# A nanobody against a bacterial nucleotidyltransferase domain

A surface that mixes oily side chains with carboxylates asks two things of a binder: cover the hydrocarbon, and give hydrogen-bond partners to any acids buried along the way. The target here, a bacterial nucleotidyltransferase domain-containing protein, posed that problem with phenylalanines and valines set among aspartates and a glutamate.

Target sequence: MLNGIVEILKKYLDPERIILFGSRTKENFYKNADFDIAVDNKKVDIRKKRKIMEAIEEVAGLYSCDLVFLGSVEKDFRNIILNTGKVIYERGRKG

Starting nanobody: QVQLVESGGGLVQPGRSLRLSCAASGYTFSNDIVAWYRQAPGKQRELVASILPRGNAYYADSVKGRFTISRDNGKNTVYLQMNSLKPEDTAVYYCNVYGGDYWGQGTQVTVSS

Predicted structure:
């Protein structure tokens, strides 16, 4: 499931990082769990965002998520996401 | 065309509570991140709390455990419940929609004996 979401985001956005955040404790994951996903990108137009969210819904089944664009959020909120989230994908880095 | 209106501010004693509201007109919040910021005199505006479309909330360390952000999409309104208020919480509080450049006019909260 998360792997499917990662592949969708790579296909549509080619992000540098994908970050899982806002997850509650382990228990909350079991109750129609919403998990929040952030990508480094700036926000995209509404039509493209809708396509991405529709694709995610097809692989997520009963789970749902919010997609946040770190390039477009205010710095304080970006820092909360980066400090509390877990990087679940990072594009290979060059030295 | 798009308006965000904050309300619920006031003068209160330390230890008391206030509930702020942010109502939108000309725009529907339900698919957007909404946040509360505050600005005290002589300080930069700072994030207080954010809430995502599905209701997950995030807080600045200085208010964690005392403030609760919530949303009622049926009323197109976001709330900030502020408990255990301290003089340091004195500020103008603004709501904001991420992804857009919409800010409210602000509501004053003053916490003083």

All structures and outcomes here were computed, and none of these nanobodies was made or measured. A script chose each substitution and applied it to the parent sequence, the best design at that point. Residues are numbered sequentially along each chain, without an antibody numbering scheme.

## CDR2 and the target's strands

The first variant changed the nanobody's tyrosine 58 to threonine. In the second binding loop, CDR2, this tyrosine lay against the target's Phe21, Gly22, Phe77 and Ile80 and hydrogen-bonded to Asp36. The variant scored far below the parent sequence, and its placement on the target was uncertain. Threonine has a hydroxyl, but is probably too short to cover the hydrophobic patch or reach the acid.

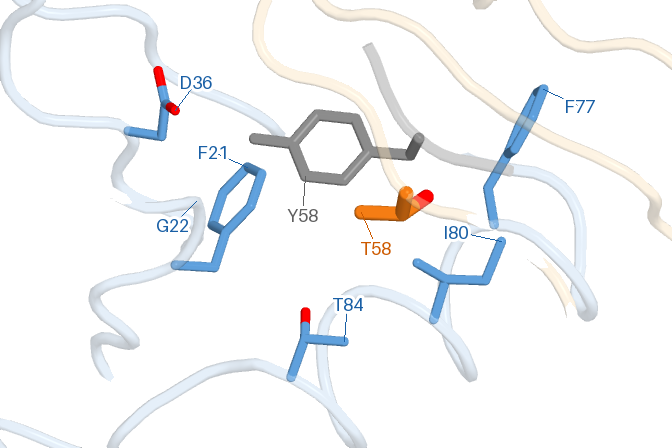
Tyrosine 58 to threonine, with the old side chain in gray, the new in orange and target residues, including Phe21, Asp36 and Phe77, in blue. In every panel, a dashed line is a polar contact in that particular model; the text goes by what most predictions agree on, which may be fewer bonds.

Next came arginine 54 to asparagine, also in CDR2. The arginine touched the target's Asp34, Ser64, Cys65 and Asp66, with a hydrogen bond to the Cys65 backbone, a salt bridge to Asp66 and a bond from its own backbone to that same acid. Asparagine scored below the parent sequence. No reliable binding geometry emerged, though a small polar side chain may have covered this stretch poorly.

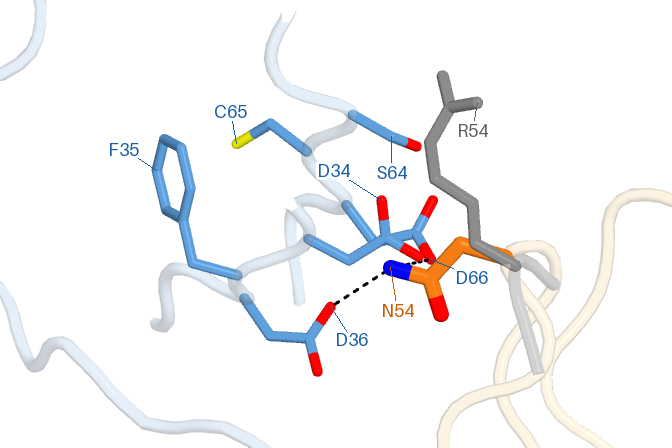
Arginine 54 to asparagine, near the target's Asp34, Ser64, Cys65 and Asp66.

Changing arginine 54 to tryptophan put a large aromatic group in place of those same contacts. This too scored below the parent sequence and left the docking unresolved. A rigid double ring may have been hard to fit where a flexible chain had lain.

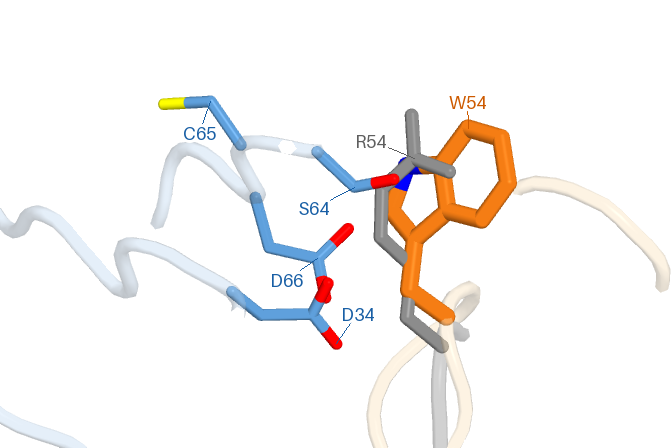
Arginine 54 to tryptophan, with target residues Asp34 and Ser64 to Asp66.

Tyrosine 58 to proline removed the ring that spanned the target's Phe21, Phe77 and Ile80, along with the hydroxyl beside Asp36. The result fell far below the parent sequence, with no dependable model of the complex. Proline lacks the reach of tyrosine and may also have strained the backbone.

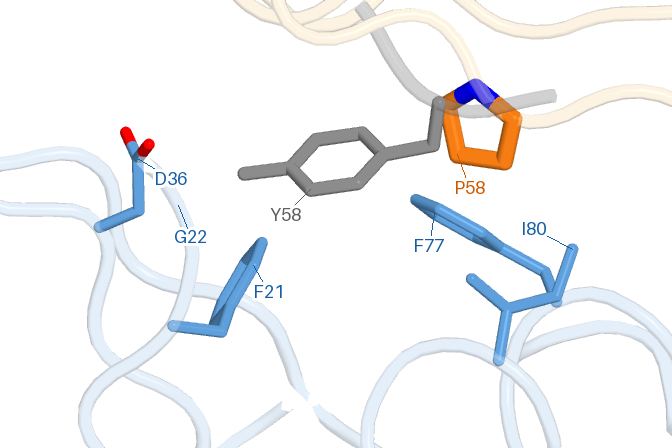
Tyrosine 58 to proline, beside the target's Phe21, Asp36, Phe77 and Ile80.

Tyrosine 58 to leucine offered that patch a sizeable aliphatic group instead. It also scored far below the parent sequence and could not be placed with confidence. Together, the replacements suggested that hydrophobicity alone was insufficient, although they did not separate the value of tyrosine's ring from that of its hydroxyl.

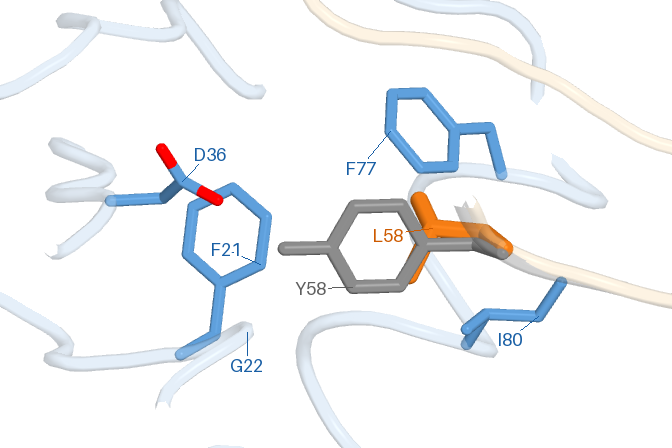
Tyrosine 58 to leucine, laid onto the earlier pose near the target's Phe21, Asp36 and Phe77.

Elsewhere in CDR2, leucine 52 was changed to proline. The leucine nestled among the target's Phe21, Asp36, Asp66, Val68 and Phe77. Proline landed far below the parent sequence, again without a trustworthy complex. Lost packing could explain this, as could distortion from a second proline next to the nanobody's Pro53.

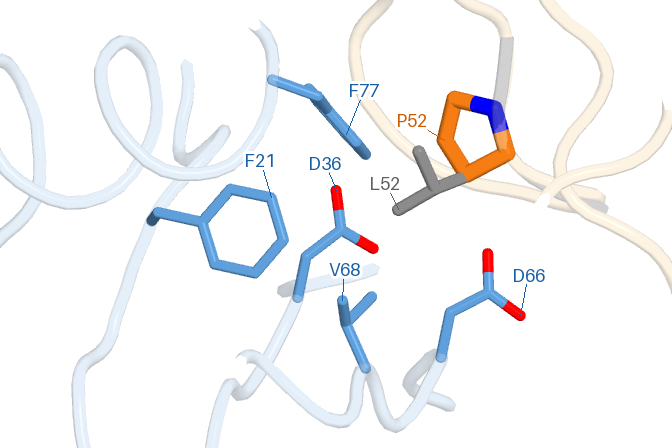
Leucine 52 to proline, laid onto the earlier pose with target residues Phe21, Asp36, Asp66, Val68 and Phe77.

## Position 98 and the CDR2 side chains

In the third binding loop, CDR3, tyrosine 98 was changed to glutamine. The tyrosine had only grazed the target's Val73 and Glu74. This variant scored above the parent sequence and replaced it. Gln98 hydrogen-bonded to the backbone of Glu74, so a slimmer, flexible side chain apparently made better use of the space than the ring had.

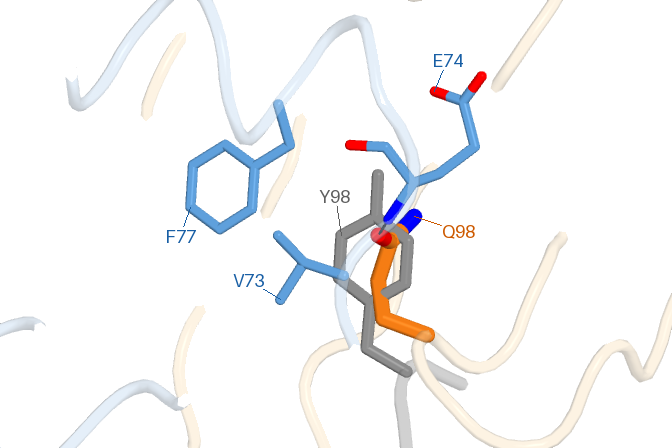
Tyrosine 98 to glutamine, near the target's Val73, Glu74 and Phe77.

Serine 50 to aspartate altered a CDR2 residue that rested on the target's Phe77. It scored about level with the parent sequence, which was retained. Asp50 still touched Phe77, while the nanobody's Gln98 gained contact with that ring and its Leu52 lost contact with the target's Phe21. The small shifts may have offset one another.

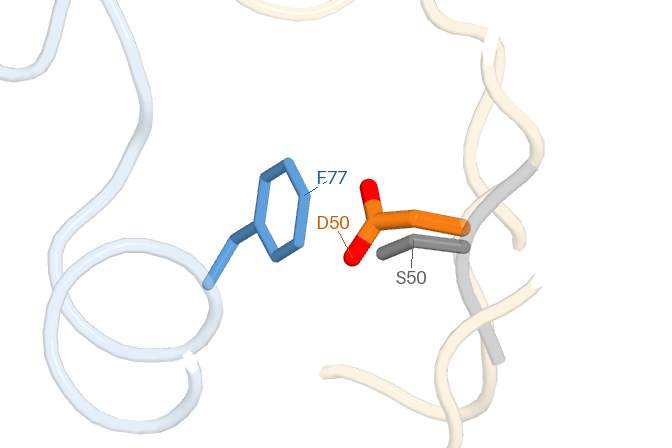
Serine 50 to aspartate, beside the target's Phe77.

Then arginine 54 was changed to leucine. In the current parent sequence, the arginine lay along the target's Ser64, Cys65 and Asp66, hydrogen-bonding to Ser64 and, through its backbone, to Asp66. The two versions scored about the same, and arginine stayed. Leu54 kept the packing and the backbone bond and also touched the target's Asp34. Positive charge therefore seemed dispensable. An aliphatic chain may suit this spot better than asparagine or tryptophan, though those were tried in an earlier parent sequence.

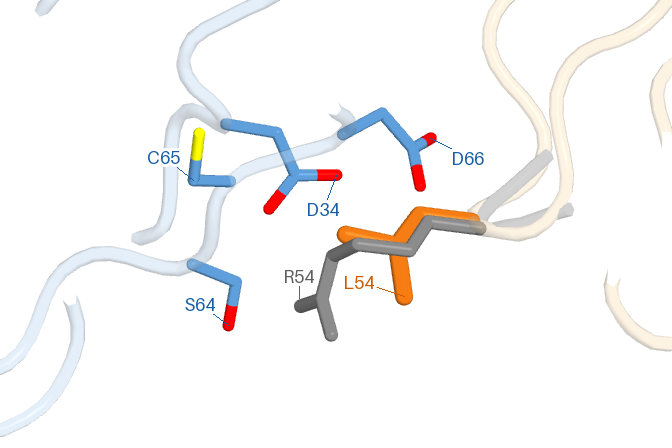
Arginine 54 to leucine, with the target's Asp34, Ser64, Cys65 and Asp66.

Glutamine 98 to methionine replaced the amide that bonded to the target's Glu74 backbone. It scored on a par with the parent sequence and was not carried forward. Met98 leaned against the target's Val73, Glu74 and Phe77, suggesting that packing by a similarly slender chain could stand in for the hydrogen bond.

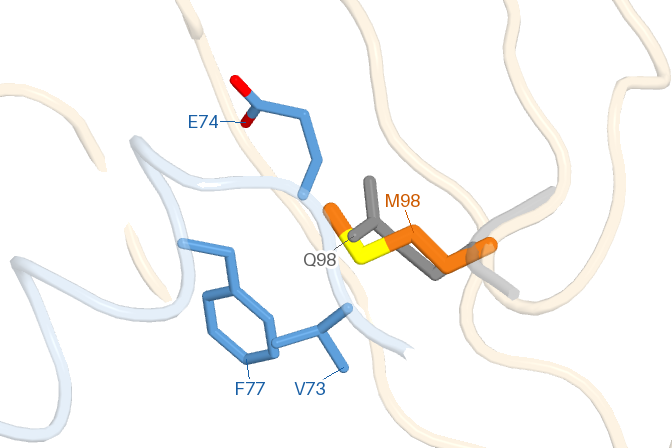
Glutamine 98 to methionine, near the target's Val73, Glu74 and Phe77.

Asparagine 56 to tyrosine changed a CDR2 residue that hydrogen-bonded to the target's Asp36. This one came in below the parent sequence. Tyr56 touched the target's Gly22 instead, and the nanobody's Tyr58 lost both its Gly22 contact and its own bond to Asp36. The new ring had probably crowded its neighbor, depriving the acid of both partners. A salt bridge gained between the nanobody's Arg54 and the target's Asp34 did not make up the difference.

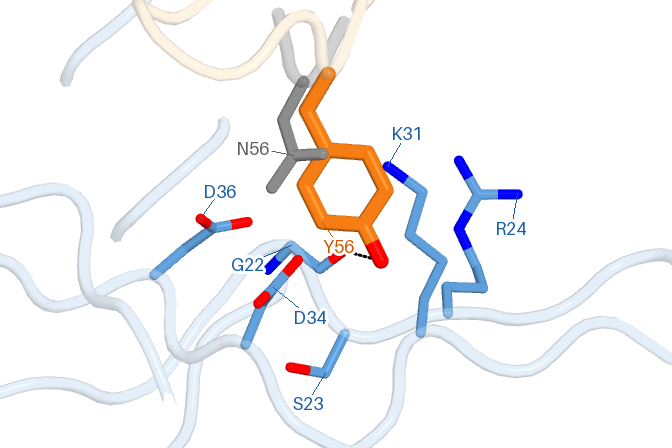
Asparagine 56 to tyrosine, among target residues including Gly22, Asp34 and Asp36.

## Around the target's Ser72 and Phe77

In CDR3, glycine 99 was changed to glutamine. The glycine made a backbone-to-backbone hydrogen bond with the target's Ser72. The variant scored much like the parent sequence, so glycine remained. Gln99 touched Ser72, and its backbone bonded to the target's Lys43 instead, which looked like an even trade.

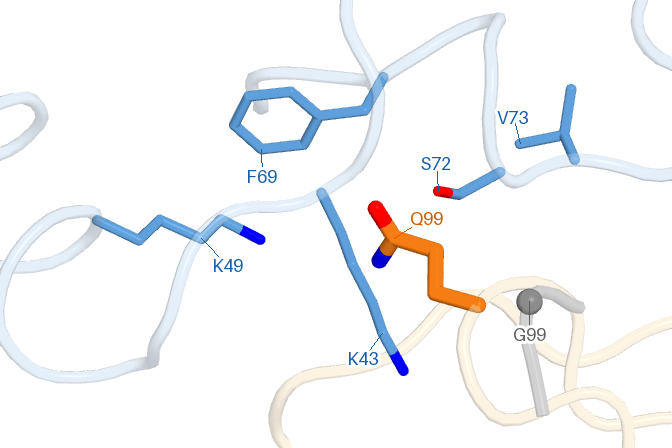
Glutamine in place of glycine 99, near the target's Lys43, Phe69, Ser72 and Val73.

Glutamine 98 to proline again removed the side chain bonded to the target's Glu74 backbone. Proline scored below the parent sequence. It only brushed the target's Ser72, apparently supplying neither glutamine's hydrogen bond nor methionine's packing, and it may have constrained the loop as well.

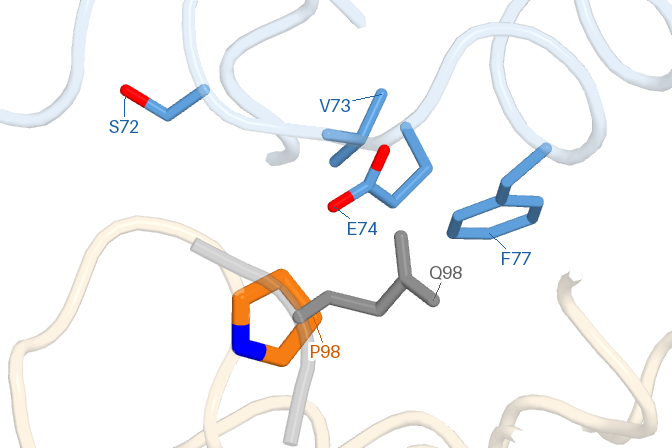
Glutamine 98 to proline, with target residues Ser72, Val73, Glu74 and Phe77.

Serine 50 to leucine put a larger, hydrophobic group where the serine met the target's Phe77. It scored neither clearly above nor below the parent sequence, and serine was kept. Leu50 touched Phe77, while the nanobody's Leu52 again lost the target's Phe21. With both an acid and a hydrocarbon tolerated, this position seemed to have little chemical preference.

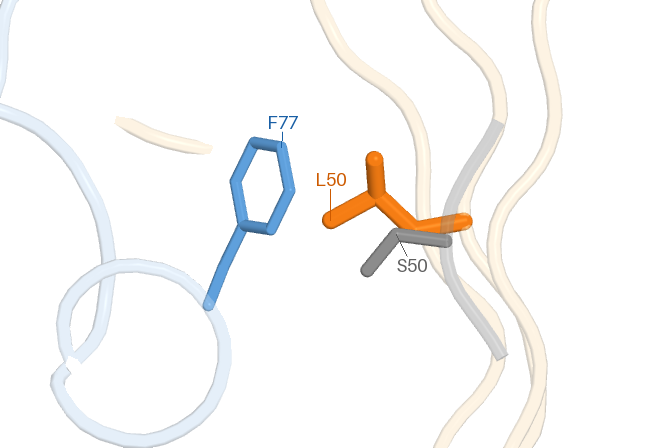
Serine 50 to leucine, beside the target's Phe77.

Glycine 99 to tyrosine added an aromatic side chain to the residue whose backbone bonded to the target's Ser72. The variant scored above the parent sequence and took its place. Tyr99 packed against the target's Lys43, Phe69, Ser72 and Val73 and hydrogen-bonded to the Phe69 backbone, while its own backbone bonded to Lys43. Glutamine had made that last bond without benefit, so the gain likely came from the ring and its hydroxyl.

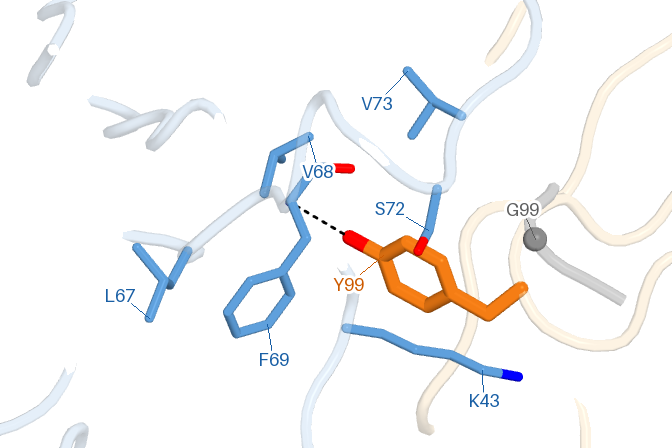
Glycine 99 to tyrosine, among the target's Lys43, Phe69, Ser72 and Val73.

Tyrosine 99 to threonine shortened the side chain that now lay across the target's Lys43, Phe69, Ser72 and Val73. It scored far below the new parent sequence. Only the backbone bond to Lys43 survived, supporting the idea that a hydroxyl helped here only on a side chain large enough to span the patch.

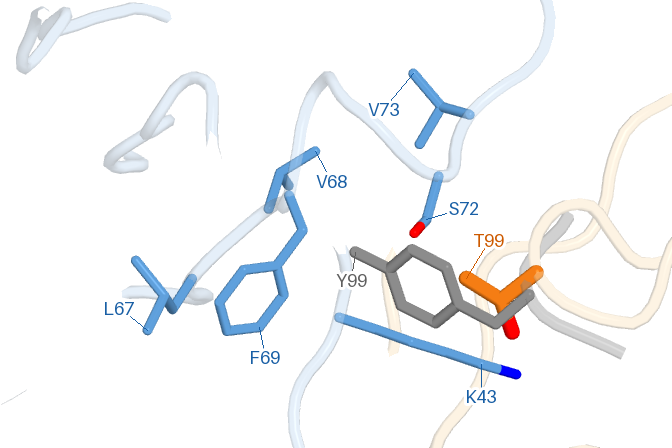
Tyrosine 99 to threonine, near the target's Lys43, Phe69, Ser72 and Val73.

Glutamine 98 to tryptophan replaced a residue that by now touched the target's Val73 as well as bonding to the Glu74 backbone. Tryptophan scored far below the parent sequence. It lost that bond, packed against the target's Lys43, Phe69, Ser72 and Val73, and bonded to the Ser72 backbone. The nanobody's Tyr99 gave up its Ser72 contact and shifted its hydrogen bond from the target's Phe69 backbone to that of Val44, so the two rings probably competed for one patch. Farther away, the nanobody's Leu52 lost the target's Val68, while its Arg54 gained an Asp34 contact and a salt bridge to Asp66.

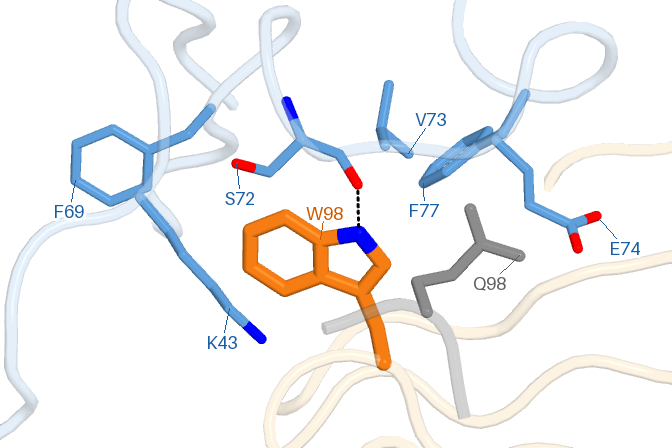
Glutamine 98 to tryptophan, with the target's Lys43, Phe69, Ser72, Val73 and Glu74.

## The whole interface

The best design carried tyrosine 98 to glutamine and glycine 99 to tyrosine. It scored far above the starting nanobody, and its predicted interface was moderately confident.

Final nanobody: QVQLVESGGGLVQPGRSLRLSCAASGYTFSNDIVAWYRQAPGKQRELVASILPRGNAYYADSVKGRFTISRDNGKNTVYLQMNSLKPEDTAVYYCNVQYGDYWGQGTQVTVSS

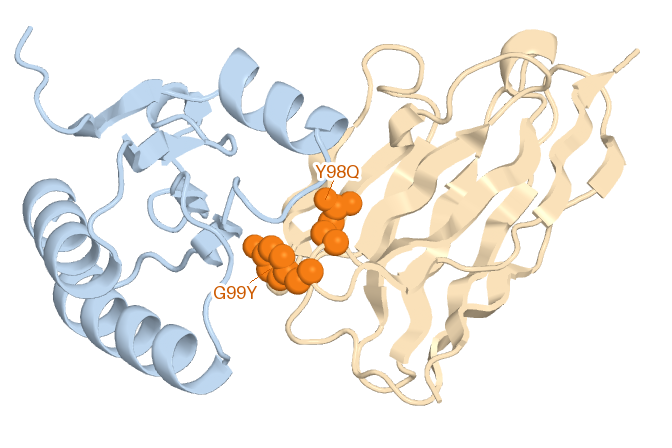
The final complex, with the target in pale blue, the nanobody in pale orange and the changed side chains as orange spheres.

Against this target, the predictions favored a CDR2 with Leu52 and Tyr58 covering the patch around the target's Phe21 and Phe77, and with Asn56 and Tyr58 both bonding to its Asp36. The nanobody's Ile33, Tyr37 and Leu47 added contacts with the target's Val68, Glu74, Asp76 and Phe77, but were never varied. Position 50 was permissive, and position 54 accepted arginine or leucine.

In CDR3, the predictions favored a slender, flexible glutamine or methionine at 98 and a tyrosine at 99 reaching toward the target's Phe69. They argued against proline at 52, 58 or 98, smaller replacements for Tyr58 or Tyr99, asparagine or tryptophan at 54, and bulky rings at 56 or 98, where added bulk could displace a well-seated neighbor.